Scientist: The target is a putative pterin-4-alpha-carbinolamine dehydratase from Paenibacillus, and the binder is a nanobody.

Target sequence: MAAANKLSYDQVAVKLAGLNGWNLRDERTIEKTYECRDFKTAIDFVRRVADVAESLKHHPFIKVDDRRVTMQLSTHDAGGLTDLDFTSAVQYDGVLPVA

Starting nanobody: QVQLVESGGGLVQPGGSLRLSCAASGFSLADYNLAFIGWFRQAPGQGLEAVAAILLSEPSTYYADSVKGRFTISRDNSKNTLYLQMNSLRAEDTAVYYCAALRRVSRRPGDLEYYWGQGTLVTVSS

This is the structural model for those sequences.
Amino acid sequence: MAAANKLSYDQVAVKLAGLNGWNLRDERTIEKTYECRDFKTAIDFVRRVADVAESLKHHPFIKVDDRRVTMQLSTHDAGGLTDLDFTSAVQYDGVLPVA
Amino acid sequence: QVQLVESGGGLVQPGGSLRLSCAASGFSLADYNLAFIGWFRQAPGQGLEAVAAILLSEPSTYYADSVKGRFTISRDNSKNTLYLQMNSLRAEDTAVYYCAALRRVSRRPGDLEYYWGQGTLVTVSS
């Protein structure tokens, strides 16, 4: 299996600059917390994210606390962050406009 | 105080060329504390896209796939200015272009402080 290439700190900084609300949690992980309208909307959001994650074959850590959803992305096989983490972040943000 | 000021935007026909400039003050482009300096763009109704950047570590340059072979990033340390040479321009290159920099003050996660210019508009239209 071809492993995704681990991004350097500088490459991560460039890619992170293009995102809204995603931050480094540590040197290997980016994180965003989404505030949904209510708990049902938060669960609907998680379901839609799950569809994206299955299609990418790359799954985030997900925490649901009432209407707040926290997502964390990392590529364990690479020991850090890869392009796939940032592709995932962009696509998860694309789920947000639920009407 | 760090400042980035973009210039060189304007109206250009498809296939044309433009050169954007980003004048930096409050720090030196030659400073090895500079994690990156680069260009980002935002088209109407779109998110922000990284276009090209000069990075401190290897690989030392980044180009978005959409601009490879057409755009060239460069800098002139004596003028403390970053450039973006844009050739073979297309309508989809229409956007506000921003200069951005990150100084490497610390290697701690979460200590990212970005400096942004105010942008320069590039319109590619017949």
């Amino acid at each position: 299996m071809a492993a995704a290439n681990k991004l350097s700190y500088d490459q991560v900084a460039v890619k992170l600059a293009g995102l809204n609300g995603w931050n480094l949690r540590d040197e290997r992980t980016i994180e965003k917390t989404y505030e949904c309208r209510d708990f049902k909307t938060a669960i609907d959001f998680v379901r839609r994210v799950a569809d994206v994650a299955e299609s990418l074959k790359h799954h985030p850590f997900i925490k649901v606390d009432d209407r707040r959803v926290t997502m964390q992305l990392s590529t364990h096989d690479a020991g850090g962050l890869t392009d796939l983490d940032f592709t995932s972040a962009v696509q998860y943000d694309g789920v947000l406009p639920v009407a | 105080q760090v400042q980035l000021v973009e210039s060189g935007g304007g109206l250009v026909q498809p296939g044309g060329s433009l050169r954007l400039s980003c004048a930096a003050s409050g720090f030196s482009l030659a400073d090895y504390n500079l994690a990156f300096i680069g260009w980002f763009r935002q088209a109407p109704g779109q998110g922000l896209e990284a276009v090209a950047a000069i990075l401190l570590s290897e690989p030392s340059t980044y180009y978005a796939d959409s601009v490879k072979g057409r755009f060239t990033i460069s800098r002139d340390n004596s003028k403390n200015t970053l450039y973006l040479q844009m050739n073979s321009l297309r309508a989809e290159d229409t956007a506000v272009y921003y200069c951005a920099a990150l100084r490497r003050v610390s290697r701690r996660p979460g200590d990212l402080e970005y400096y942004w210019g105010q942008g320069t508009l590039v319109t590619v239209s017949s």

Where is the site?

Colleague: Mainly on the target helix running from Tyr9 to Gly18, with Ser8 just before it and Leu24 to Glu27 nearby. The structures are computed, and every verdict on binding is a prediction drawn from them, not a measurement. Nanobody numbering is sequential and follows no antibody scheme.

Scientist: The first step is A35V in CDR1, where Ala35 only grazes the target's Asp10. Should I expect it to boost binding?

Colleague: No, expect a decline, so the starting design remains the current lead. The variant has no reliable modeled pose. There may be too little room for a branched side chain.

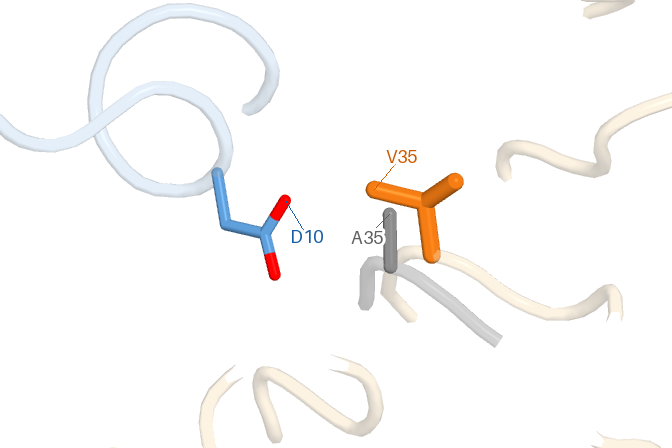
A35V is shown with the old side chain in gray, the new one in orange and the target's Asp10 in blue. Only one of the repeated predictions is pictured each time, with dashes for its possible hydrogen bonds; the text counts only contacts that most of the models share.

Scientist: Leu56 in CDR2 also just brushes the target's Asp10. Is binding up, down or flat after L56M?

Colleague: About flat, by prediction, so leucine stays. Methionine makes the same marginal contact, while the binder's Ser57 now rests against Asp10. Neither side chain at 56 seems to contribute much.

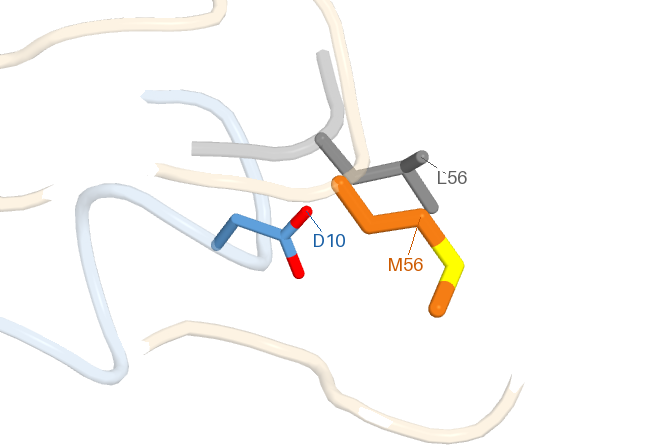
L56M is shown beside the target's Asp10.

Scientist: Leu112 in CDR3 lies against the target's Tyr9. Tell me what L112Y does to affinity.

Colleague: It lowers predicted affinity and is dropped. No convincing pose emerges, perhaps because a rigid ring with a polar tip fits poorly there.

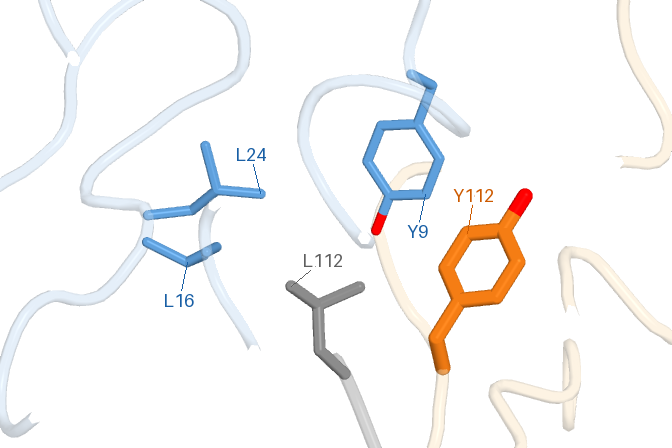
L112Y is shown with the target's Tyr9, Leu16 and Leu24.

Scientist: Take that same leucine against Tyr9. Should I expect L112M to boost binding?

Colleague: Yes, a boost is likely, and this becomes the current lead. Met112 keeps the target's Tyr9 and also reaches its Ala13, Leu16 and Leu24. A longer, flexible, unbranched chain probably threads into this hydrophobic patch between helix and strand.

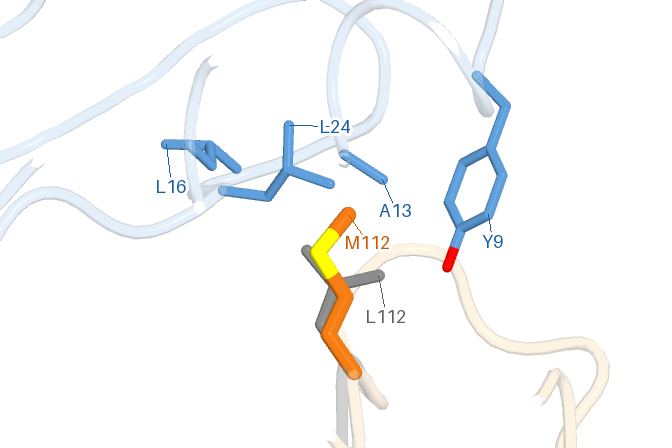
L112M is shown with the target's Tyr9, Ala13, Leu16 and Leu24.

Scientist: With Met112 in place, the binder's Ala35 still only skims the target's Asp10. Up, down or flat after A35V now?

Colleague: Far down in the prediction, so alanine stays. Again there is no dependable pose. Valine fares badly in both backgrounds, which suggests a local need for something small.

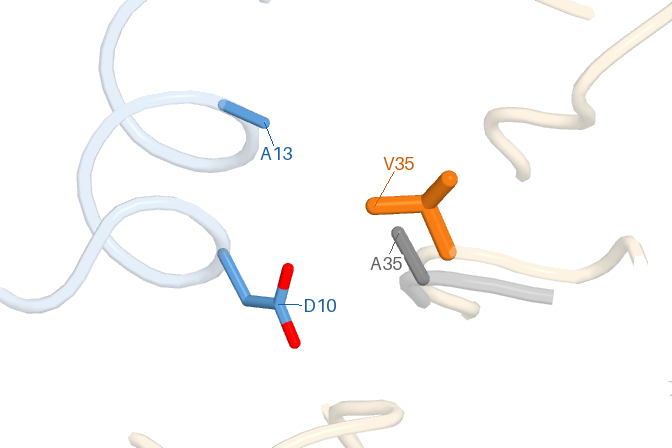
A35V is shown with the target's Asp10 and Ala13.

Scientist: Arg104 in CDR3 leans on the target's Tyr9 and forms a salt bridge with its Asp10. What does R104I do to affinity?

Colleague: It is predicted to lower it, so arginine stays. Ile104 has no charge to pair with Asp10 and hardly reaches Tyr9. Elsewhere, the binder's Pro109 gains contact with the target's Arg25, while its Pro59 leaves the target's Gln11. The lost salt bridge is probably the main cost.

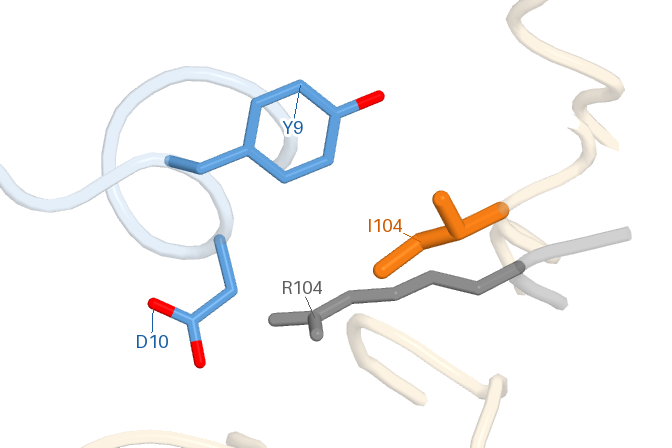
R104I is shown with the target's Tyr9 and Asp10.

Scientist: Ser57 in CDR2 makes side-chain and backbone hydrogen bonds to the target's Asp10. Should I expect S57R to boost binding?

Colleague: No, expect little change, and the current lead stands. Arg57 trades those bonds for a salt bridge to Asp10. The binder's Glu58 gains a hydrogen bond to the target's Ser8 but sits near the like charge of Asp10. The binder's Phe40 and Pro59 also lose the target's Val14 and Gln11, respectively. The gains and losses plausibly cancel.

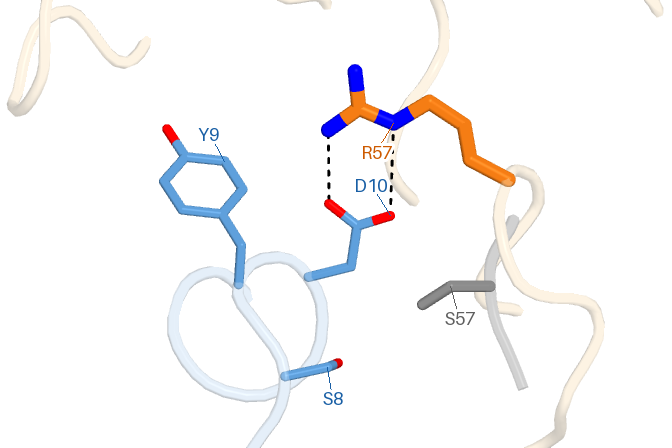
S57R is shown with the target's Ser8, Tyr9 and Asp10.

Scientist: Tyr114 in CDR3 hydrogen-bonds to the backbone of the target's Ala13 and covers its Ala17. Up, down or flat after Y114A?

Colleague: Sharply down, as modeled, so tyrosine is kept. The variant cannot be placed with confidence. A methyl group can neither make that bond nor cover the helix as a ring does, and either loss could matter.

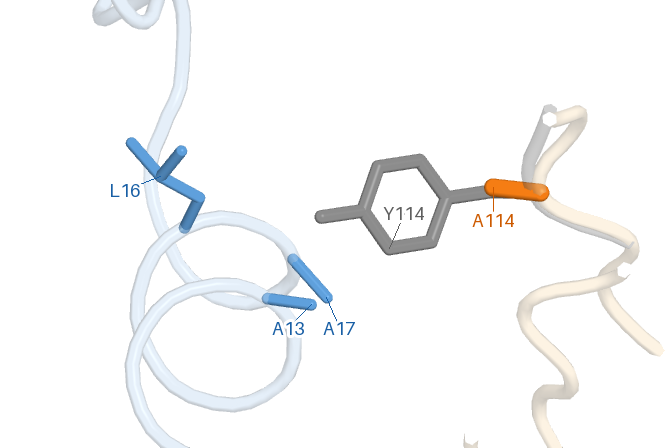
Y114A is laid onto the earlier design's pose, with the target's Ala13, Leu16 and Ala17.

Scientist: Back to the binder's Ser57 and its hydrogen bonds to the target's Asp10. Tell me what S57N does to affinity.

Colleague: It greatly lowers predicted affinity, and serine stays. No trustworthy pose shows why. Asparagine may upset serine's close bonding geometry without offering arginine's compensating charge.

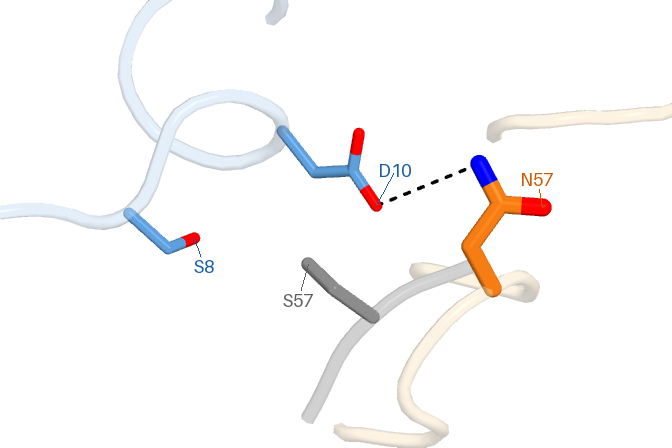
S57N is shown with the target's Ser8 and Asp10.

Scientist: Phe36 in CDR1 sits on the target's Ala13 and Val14. Should I expect F36Y to strengthen binding?

Colleague: No, expect a steep decline, so the change is discarded. The pose becomes uncertain. Tyrosine adds only a hydroxyl, which may be crowded or lack a partner against this nonpolar surface.

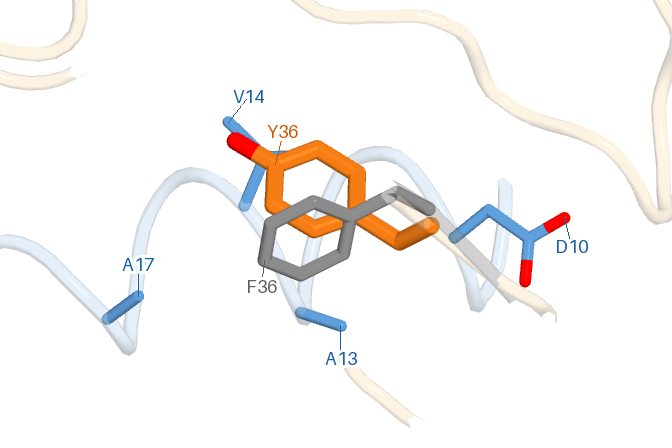
F36Y is laid onto the earlier design's pose, with the target's Asp10, Ala13, Val14 and Ala17.

Scientist: The binder's Met112 touches the target's Tyr9, Ala13, Leu16 and Leu24. Up, down or flat after M112I?

Colleague: Predicted binding is far down, so methionine stays. This step yields no credible pose. With leucine, tyrosine and isoleucine all behind methionine, I infer that the patch needs slender reach as well as hydrophobicity.

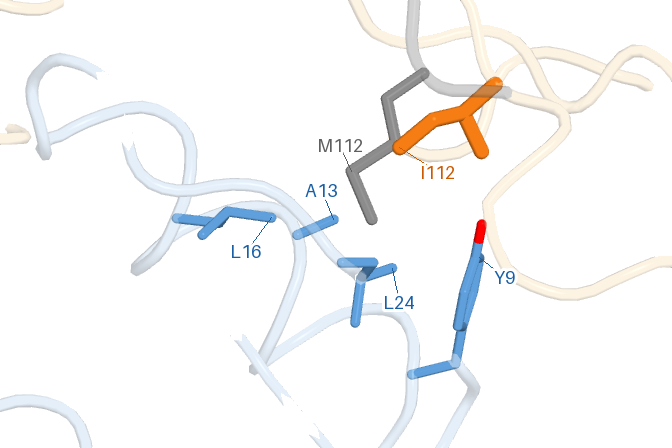
M112I is shown with the target's Tyr9, Ala13, Leu16 and Leu24.

Scientist: Return to the binder's Phe36, over the target's Ala13 and Val14. What does F36M do to affinity?

Colleague: It lowers expected affinity a great deal, and phenylalanine remains. There is no firm pose to inspect. Since tyrosine also does badly, the position seems to need a ring that is wholly nonpolar.

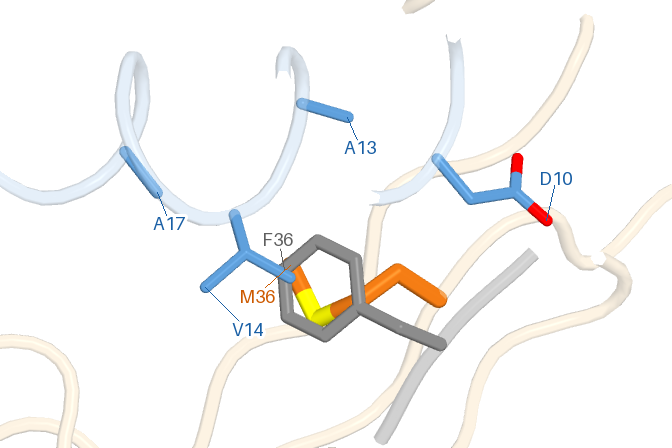
F36M is shown with the target's Asp10, Ala13, Val14 and Ala17.

Scientist: Pro59 in CDR2 rests on the target's Gln11. Should I expect a boost from P59D?

Colleague: No, expect a large decline, so proline stays. The variant's placement is unresolved. Losing proline may loosen the loop, and a negative charge could also be unwelcome near the target's Asp10.

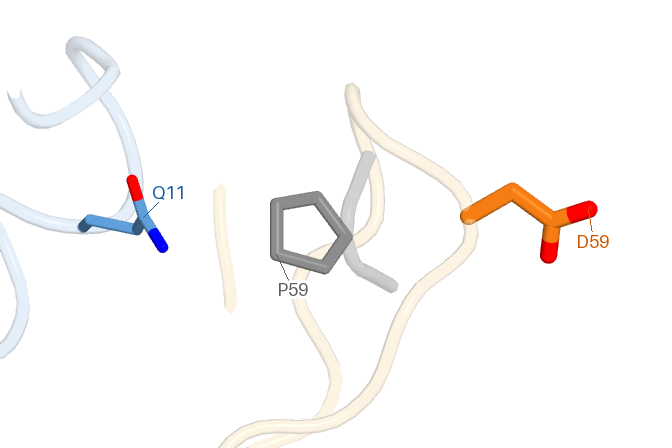
P59D is laid onto the earlier design's pose, with the target's Gln11.

Scientist: And if that proline against Gln11 becomes alanine? Up, down or flat after P59A?

Colleague: Far down again by prediction, leaving the current lead unchanged. Ala59 makes no lasting target contact, and the binder's Leu55 loses Gln11 too. The binder's Glu58 gains a hydrogen bond to the target's Ser8, and its Leu102 meets the target's Ala13, apparently without compensating. Since a neutral replacement also suffers, proline's shape or rigidity is probably what counts.

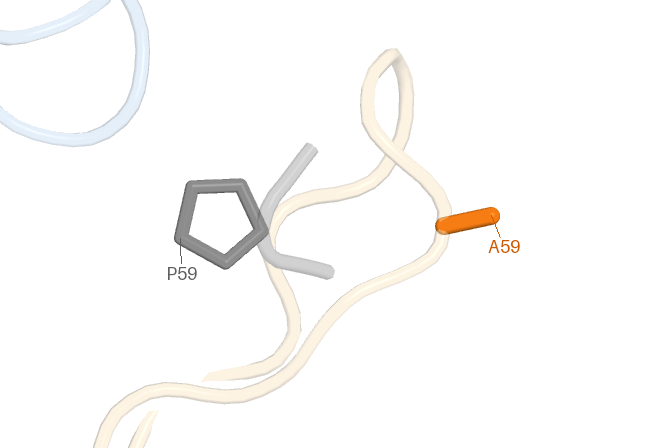
P59A is shown with the old binder laid onto the new pose and no target residue near enough to draw.

Scientist: Pro109 in CDR3 lightly brushes the target's Tyr9 and Leu24. Tell me what P109E does to affinity.

Colleague: It cuts predicted affinity sharply and is not kept. With no reliable pose and such faint original contacts, the cause is unclear. Proline may shape the loop, or glutamate may be repelled by the target's Asp26 and Glu27.

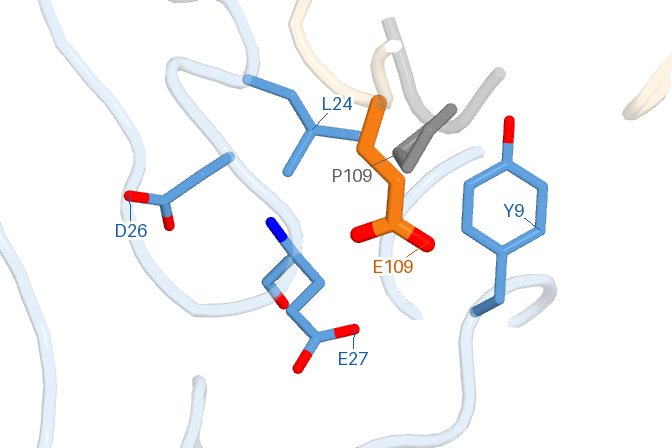
P109E is shown with the target's Tyr9, Leu24, Asp26 and Glu27.

Scientist: Gly110 in CDR3 scarcely reaches the target's Leu24. Should I expect G110V to boost binding?

Colleague: Yes, a gain is predicted, making this the current lead. Val110 settles against the target's Leu24 and Asp26, and the binder's Pro109 gains a backbone hydrogen bond to the target's Tyr9. Valine probably fills space that glycine leaves empty, and may steady the loop.

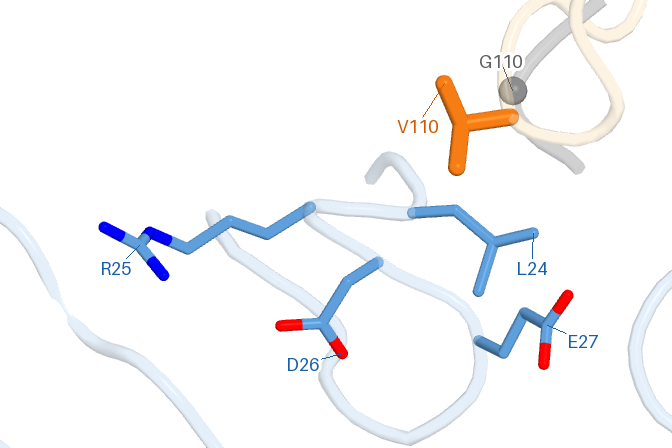
G110V is shown with the target's Leu24, Arg25, Asp26 and Glu27.

Scientist: Which design is best overall?

Colleague: The one carrying L112M+G110V. Its predicted binding is far better than the starting design's, though the modeled interface is only moderately confident.

Final sequence: QVQLVESGGGLVQPGGSLRLSCAASGFSLADYNLAFIGWFRQAPGQGLEAVAAILLSEPSTYYADSVKGRFTISRDNSKNTLYLQMNSLRAEDTAVYYCAALRRVSRRPVDMEYYWGQGTLVTVSS

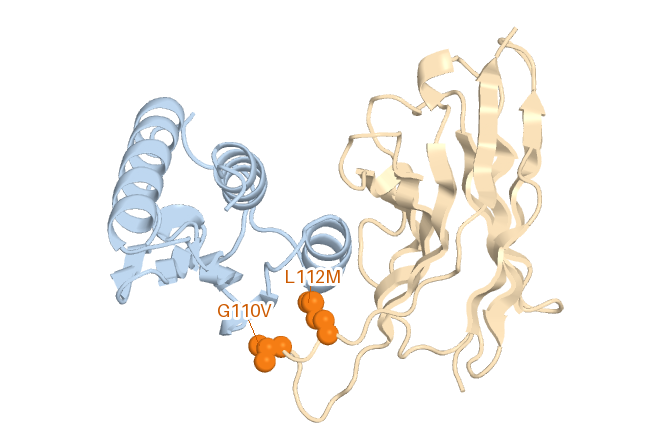
The whole final complex is shown with the target in pale blue, the binder in pale orange and the L112M+G110V side chains as orange spheres.

Scientist: So what does this target want from a binder?

Colleague: The predictions favor close hydrophobic cover of the helix and the neighboring strand. That means slender methionine at binder position 112 for the target's Tyr9, Ala13, Leu16 and Leu24, and valine over glycine at 110, beside Leu24. Along the helix they favor phenylalanine at 36, and tyrosine at 114 with its bond to the target backbone. The binder's Phe40, Leu48, Leu55 and Trp116 add packing, though no step tests them.

At the helix's polar start, they favor the binder's Arg104 and Ser57 as partners for the target's Asp10, with arginine about equal at 57. They also favor keeping the prolines at 59 and 109 and a small alanine at 35.

They disfavor branched or aromatic side chains at 112, a hydroxyl or a flexible chain at 36, asparagine at 57, acids in place of those prolines, and removing the charge at 104 or the ring at 114. Both predicted gains come from extending nonpolar contact from CDR3 while keeping these anchors.